The target is a helix-turn-helix transcriptional regulator from Eubacteriales, or one domain of it: MDYVDLGRRIRKQRTQRGWTQEALAERVNVSTSFVGHVERGTRKASLETLVSIANVLDVSLDYLLSGSMNSSVIGPMPRGLSTQQRTALKEILTTIQDNLSEWEKDEP

The starting design is an 88-residue minibinder: SAAARRRARDARQARILDRIERLVLAKLARVPGMNRARAARRMRRTVSALKQNPGIPKKLVLAFLVDAVIDILLGLDDDDDDDARRRR

Here is the predicted structure of the unmutated complex.
């Protein structure tokens, strides 16, 4: 996931509304420090927090994560993984993708 | 009715997530040195959050699940700062 791009989009939407980081943090119920970290891409928010941020900013989660939604939804292989961990990650990725193939299929 | 179709979709997606959780944890358990309890807690938390947010596009579901697995493999924890704020 591209957390730097995500943080840039959050900051853009916040500043467009004329809000300080503190104002956003209060509306989302997180610390001002955490908002700063998220906007710089140095920390990641939970899914619940991202949903709350999107709702408060009146934007879609799709918009906020559109930098991660390109053909690189899964970022480059992270550094610091052993060969066994990289093999496990590749197998797990295939498993998730295969099981998500029916995510939207059964409804017209 | 539209409500009945949404409930059926949500139930199917919940079953898919539970299956992914089980299969992923089985594969993670084969990694030498894996903290299985920590992995199970992180996967359960991620799946529960996804279940509470129906309608999330498949690509985002994939992104959150993979992100959780990478954190587990690297030994990283969730961010705790937002929890401290919520307890006031």
């Amino acid at each position: 996931m591209d957390y730097v791009d995500l943080g840039r989009r959050i900051r853009k939407q916040r500043t467009q509304r004329g809000w300080t980081q503190e104002a956003l943090a209060e509306r989302v119920n997180v610390s001002t420090s955490f908002v700063g970290h998220v906007e710089r891409g140095t920390r990641k928010a939970s899914l619940e927090t991202l949903v709350s941020i999107a709702n408060v900013l009146d934007v879609s989660l799709d918009y906020l994560l559109s930098g991660s939604m390109n053909s690189s939804v899964i970022g480059p292989m992270p550094r610091g993984l052993s060969t066994q961990q990289r093999t496990a990650l590749k197998e797990i990725l295939t498993t998730i993708q295969d099981n998500l193939s029916e995510w939207e299929k059964d409804e017209p | 009715s539209a409500a009945a179709r949404r409930r059926a979709r949500d139930a199917r997606q919940a079953r898919i997530l539970d299956r992914i959780e089980r299969l992923v944890l089985a594969k993670l358990a084969r990694v030498p040195g894996m903290n299985r309890a920590r992995a199970a807690r992180r996967m359960r938390r991620t799946v529960s959050a996804l279940k509470q947010n129906p309608g999330i596009p498949k690509k985002l579901v994939l992104a959150f699940l993979v992100d959780a697995v990478i954190d587990i493999l690297l030994g990283l924890d969730d961010d705790d700062d937002d929890d401290a704020r919520r307890r006031r």

The site spans the target's helical surface around Leu47 and Leu65 and its stretch from Gln84 to Trp103. The binder's first helix follows that stretch, its second meets target Leu47, and its third reaches both regions. All structures here are modeled, so every effect on binding is a prediction rather than a measurement.

What follows from giving the binder histidine in place of Asn53 and glutamine in place of Asp67? Predicted binding is unchanged, so the starting sequence remains the working design. The loop histidine rests against target Val51 and Leu61, but Gln67 gives up a hydrogen bond to target Tyr3 and a salt bridge to Lys44. Gain and loss may cancel.

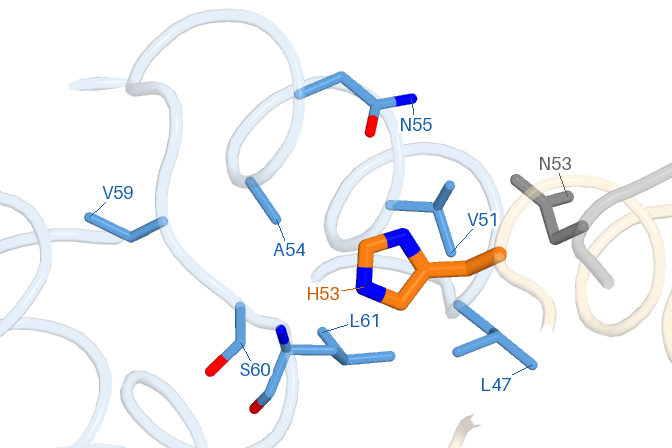
Histidine (orange) in place of Asn53 (gray), with target Leu47, Val51 and Leu61 (blue). Each close-up shows one of several predicted models, with close polar atoms joined by dashes; the description keeps to bonds found in a majority of the models.

How does the binder fare with glutamate in place of Ala8, tyrosine in place of Phe64 and alanine in place of Val69? Predicted binding stays about level, and none is kept. Tyr64 still meets target Met1, Leu47 and Leu50, though not Leu65. Ala69 still reaches target Ile92, while Glu8 finds no lasting partner.

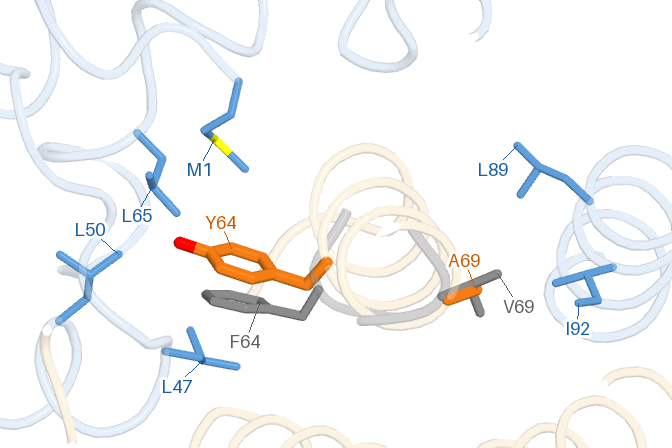
Tyrosine in place of Phe64 and alanine in place of Val69, with target Leu47 and Ile92.

What about arginine in place of both Gln13 and Leu74? Again predicted binding is unchanged, and the working design stands. Arg13 preserves the first helix's packing and hydrogen bond with target Trp103, whereas Arg74 only grazes target Leu81, where leucine sat closely.

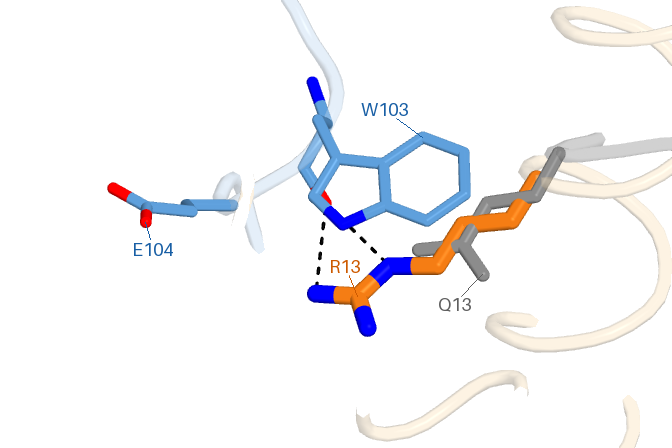
Arginine in place of Gln13, with target Trp103 and Glu104.

What comes of arginine in place of Gln52, glutamate in place of Leu62 and lysine in place of Leu74? Predicted binding is improved, and all three enter the working design. Position 52, previously unengaged on the second helix, forms a salt bridge with target Glu48. Glu62 trades some hydrophobic contact for a hydrogen bond to target Gln97, while Lys74 loosens contact with target Leu81. The new polar pairings plausibly help, though neither is tested alone.

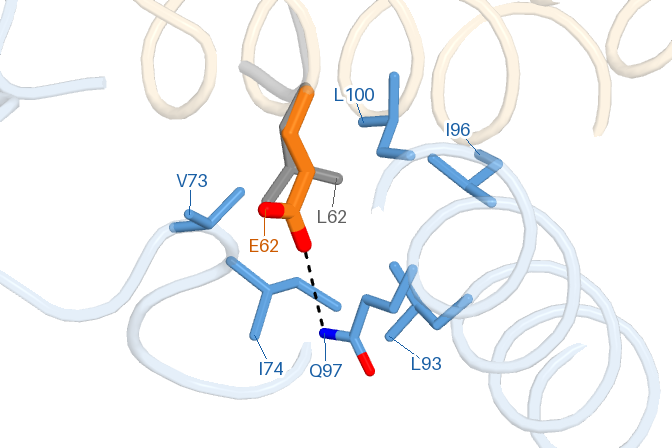
Glutamate in place of Leu62, with target Val73, Gln97 and Leu100.

Do methionine in place of Leu28, glutamine in place of Asp83 and lysine in place of Arg86 make a difference? They leave predicted binding unchanged and are dropped. Met28 covers target Ile92 as leucine did, Gln83 lets go of target Phe34, and position 86 still only skims target Asn29.

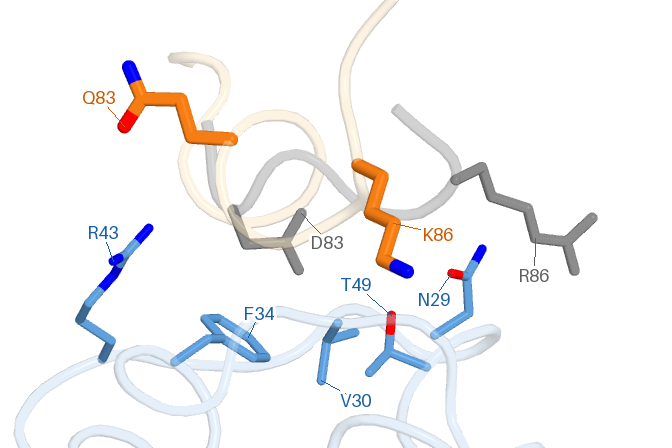
Glutamine in place of Asp83 and lysine in place of Arg86, with target Asn29 and Phe34.

What happens with arginine in place of both Pro57 and Lys59, plus histidine in place of Arg85? Predicted binding is unchanged, as is the working design. Arg57 adds a salt bridge to target Asp62, Arg59 shifts its hydrogen bond from target Met69 to Ser71, and His85 engages target Phe34 and Arg43. The contacts do not explain the lack of gain.

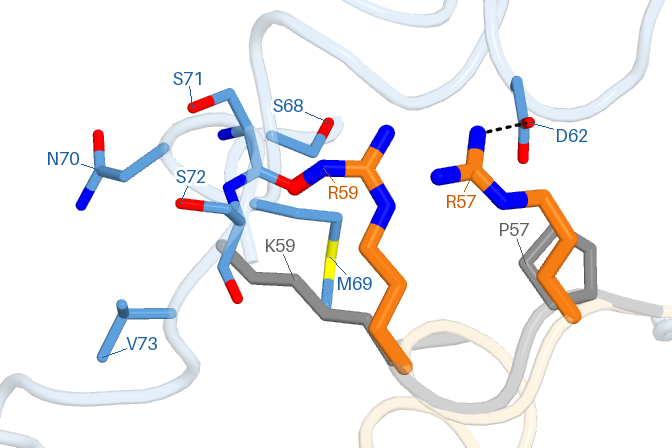
Arginine in place of Pro57 and Lys59, with target Asp62, Met69 and Ser71.

How do glutamate in place of Arg12 and arginine in place of Val24 perform on the first helix? The pair is predicted to diminish binding and is discarded. Glu12 brings negative charge near target Glu102, and Arg24 puts a charged side chain against target Ile92 and Ile96, valine's hydrophobic partners. Either could be responsible.

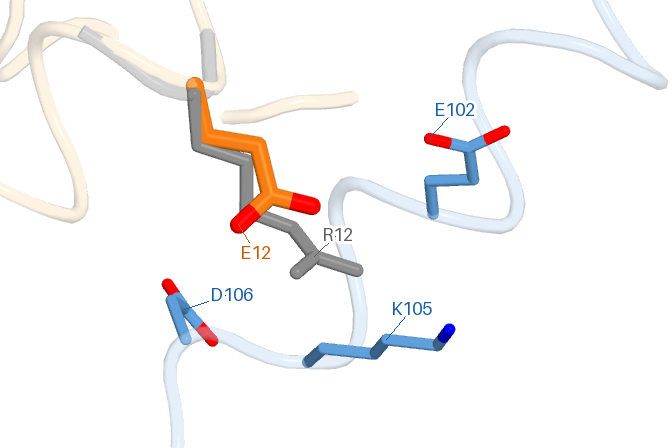
Glutamate in place of Arg12, with target Glu102, Lys105 and Asp106.

What results from alanine in place of Pro57 and asparagine in place of Asp80? Predicted binding holds steady, and neither is adopted. Ala57 retains little contact with target Asp62, perhaps offsetting Asn80's closer fit to target Phe34 and its hydrogen bond to the Lys44 backbone.

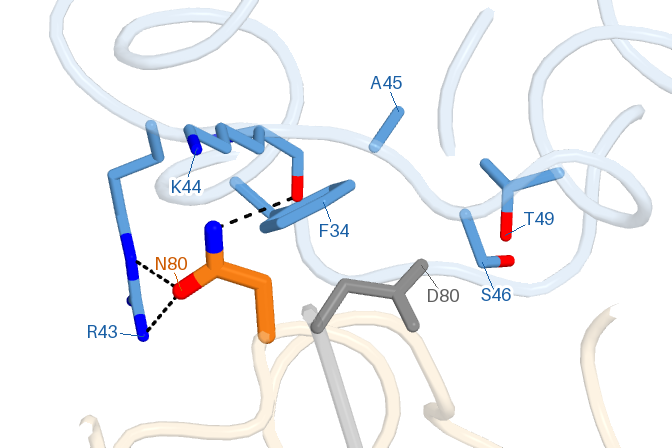
Asparagine in place of Asp80, with target Phe34 and Lys44.

And serine in place of Pro57 with isoleucine in place of Ala63? This round is predicted to boost binding, and both changes carry forward. On the third helix, isoleucine reaches target Ser68 and Met69, where alanine made little contact of any kind. Ser57 only brushes target Asp62, so better filling of space at 63 is the likelier, though unproven, cause.

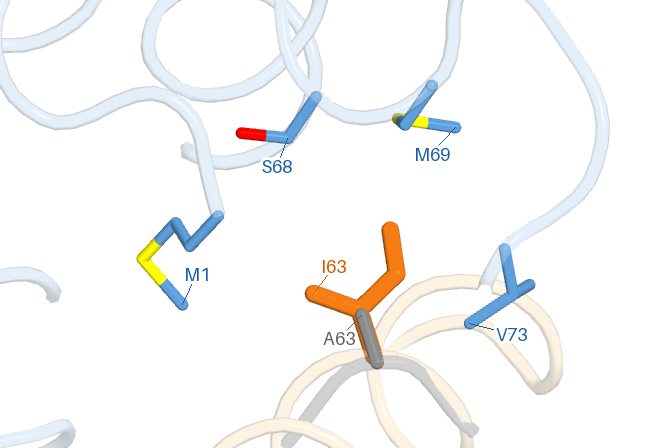
Isoleucine in place of Ala63, with target Ser68 and Met69.

What is the effect of methionine in place of Ala49, arginine in place of Phe64 and threonine in place of Val69? Predicted binding is reduced, so all are set aside. Arg64 loses the ring's contacts with target Leu47, Leu50 and Leu65, suggesting that charge suits this hydrophobic patch poorly. Met49 and Thr69 keep their target partners, Leu47 and Ile92, but may contribute too.

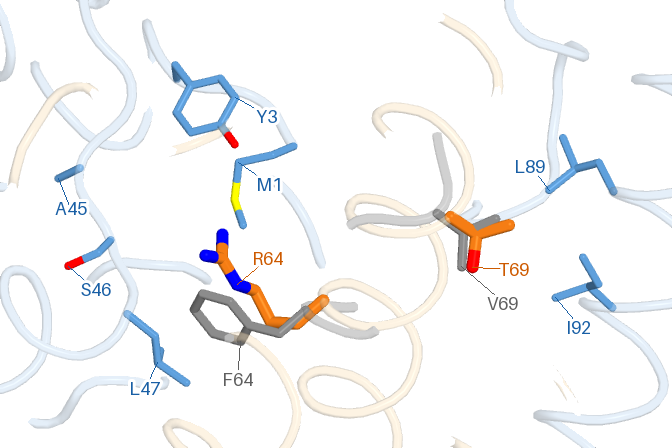
Arginine in place of Phe64 and threonine in place of Val69, with target Met1, Leu47 and Ile92.

How does the third helix take threonine in place of Val66 and phenylalanine in place of Ile70? Together they reduce predicted binding and are not kept. Thr66 shifts from target Val73 to Leu93, and Phe70 stays against target Pro78 and Leu89. Added polarity or bulk may fit badly here, and binder Arg52 also loses its salt bridge.

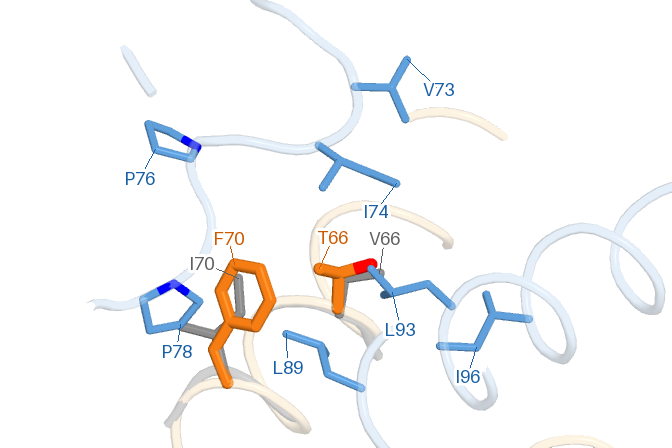
Threonine in place of Val66 and phenylalanine in place of Ile70, with target Pro78, Leu89 and Leu93.

What of leucine in place of Val61 and glutamate in place of both Lys74 and Asp80? Predicted binding is reduced, leaving the working design as it was. Leu61 still meets target Leu100 and Trp103, but Glu74 slips from target Leu81. Glu80 forfeits a salt bridge to target Arg43 and a hydrogen bond to Lys44, so matching charge alone does not preserve those links.

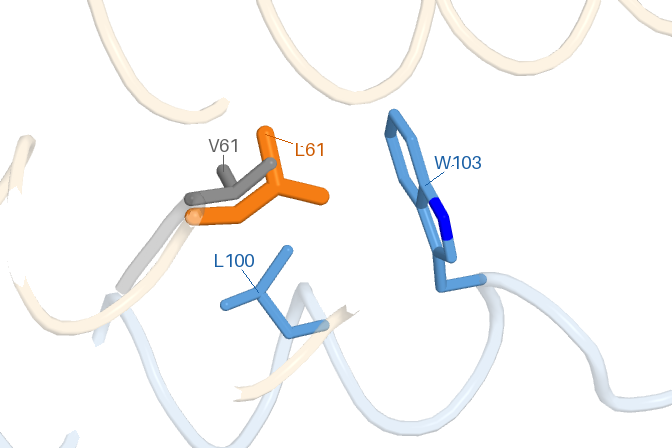
Leucine in place of Val61, with target Leu100 and Trp103.

Where do valine in place of Ile20 and isoleucine in place of Leu65 lead? They are predicted to diminish binding and are dropped. The shorter Val20 no longer reaches target Leu100, while Ile65 stays on target Ile96. Binder Glu62 also loses its hydrogen bond to target Gln97. Length and branching seem to matter even among hydrophobic residues.

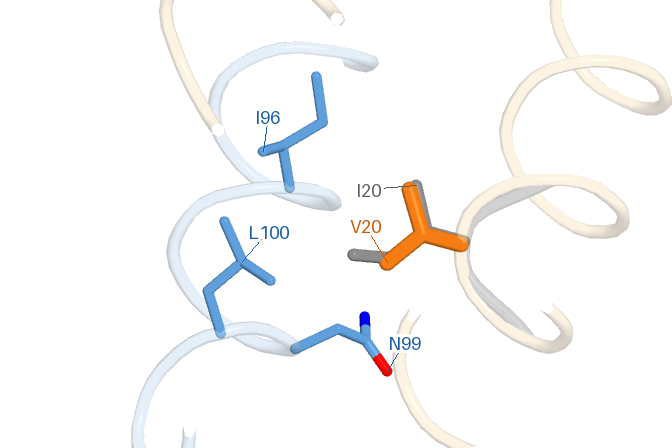
Valine in place of Ile20, with target Ile96, Asn99 and Leu100.

What does a round with glycine in place of Ala49 and glutamine in place of Asp67 bring? Predicted binding is unchanged, and neither carries forward. Glycine largely surrenders contact with target Leu47, and Gln67 exchanges a hydrogen bond to target Tyr3 for one to the Met1 backbone.

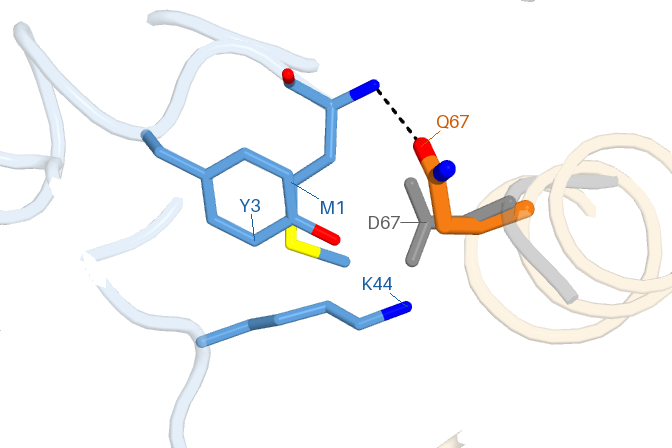
Glutamine in place of Asp67, with target Met1, Tyr3 and Lys44.

How about lysine in place of Gln13 and valine in place of Leu60? Predicted binding is improved, and both join the working design. Lys13 stays against target Trp103 without glutamine's hydrogen bond, and Val60 keeps target Leu61, Asp62 and Leu65 but loses Met69. These losses do not explain the gain. It may come from binder residues 56 to 58, which form new hydrogen bonds to target Trp103, Asp62 and Glu104.

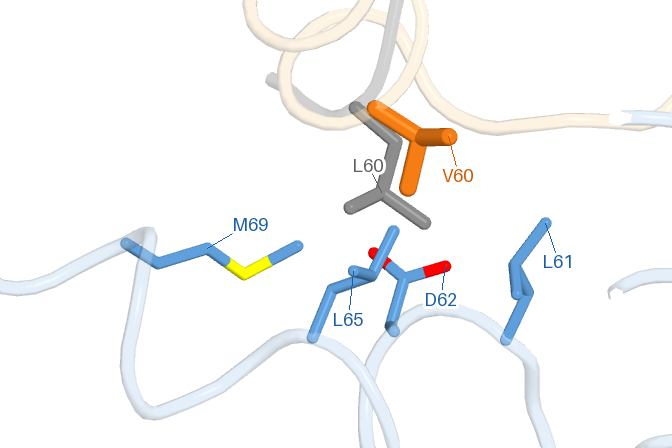
Valine in place of Leu60, with target Leu61, Asp62 and Leu65.

What follows from leucine in place of Lys13, phenylalanine in place of Ser57 and tyrosine in place of Val60? Predicted binding is sharply reduced, and all are rejected. Phe57 cannot make serine's hydrogen bond to target Asp62, and Tyr60 sets another ring against that residue. Leu13 still touches target Trp103, but binder Leu17 and Ile56 lose their links to it. Crowding may be displacing the binder.

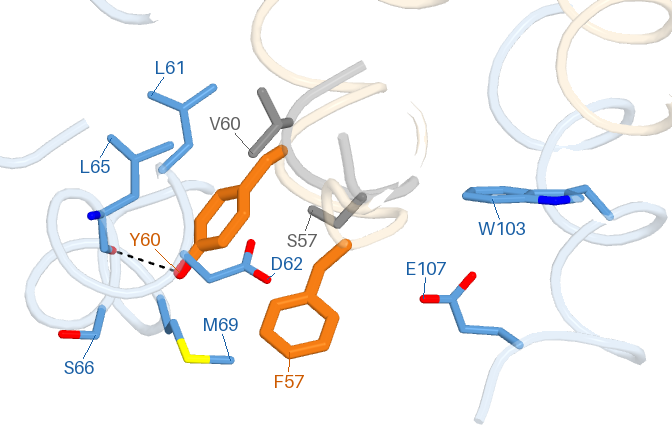
Phenylalanine in place of Ser57 and tyrosine in place of Val60, with target Asp62, Leu65 and Met69.

What happens with histidine in place of Asn53, leucine in place of Ile56 and glutamine in place of Asp67? The set is predicted to boost binding and is kept. His53 retains the hydrogen bond to target Glu48 and adds contact with Val51, Leu56 preserves isoleucine's contacts, and Gln67 lies against target Met1 and Tyr3, moving its hydrogen bond to Met1. The changes at 53 and 67 made no difference in the first round, so the gain may depend on Leu56 or on changes adopted since.

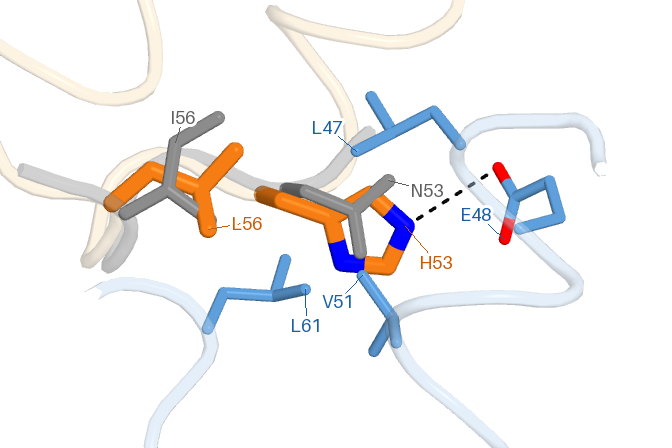
Histidine in place of Asn53 and leucine in place of Ile56, with target Leu47, Glu48 and Val51.

That round yields the best design overall, with a confidently modeled interface and predicted binding greatly improved over the start: SAAARRRARDARKARILDRIERLVLAKLARVPGMNRARAARRMRRTVSALKRHPGLSKKVVEIFLVQAVIDILKGLDDDDDDDARRRR

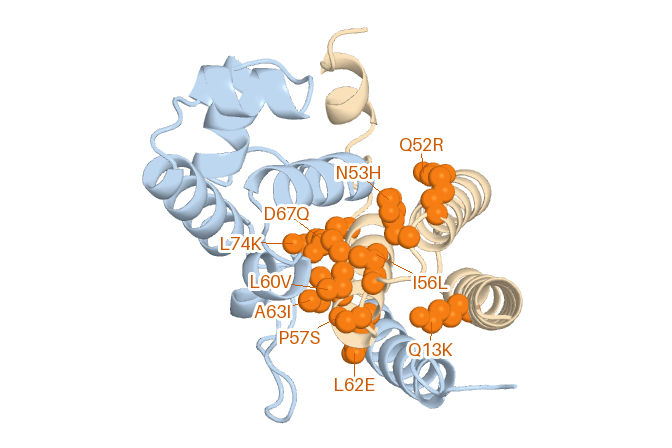
The final complex, with the target pale blue, the binder pale orange and side chains that differ from the start as orange spheres.

The predictions favor a closely fitted hydrophobic core. Binder Ile20, Val24, Leu65, Val66 and Ile70 line the target helix from Leu89 to Leu100, while binder Ile16, Leu17 and Val61 gather around target Trp103. Binder position 64 suits an aromatic ring against target Leu47 and Leu50, with isoleucine at 63 and compact valine at 60.

Around that core, they favor matched polar partners: binder Arg52 and His53 for target Glu48, binder Ser57 for target Asp62, and binder Glu62 for target Gln97. Because changes came in groups, the cautions are inferences. The predictions argue against arginine at binder positions 24 and 64, glutamate at 12, 74 and 80, a shorter side chain at 20, polarity at 66 combined with bulk at 70, and especially large rings at 57 and 60 together.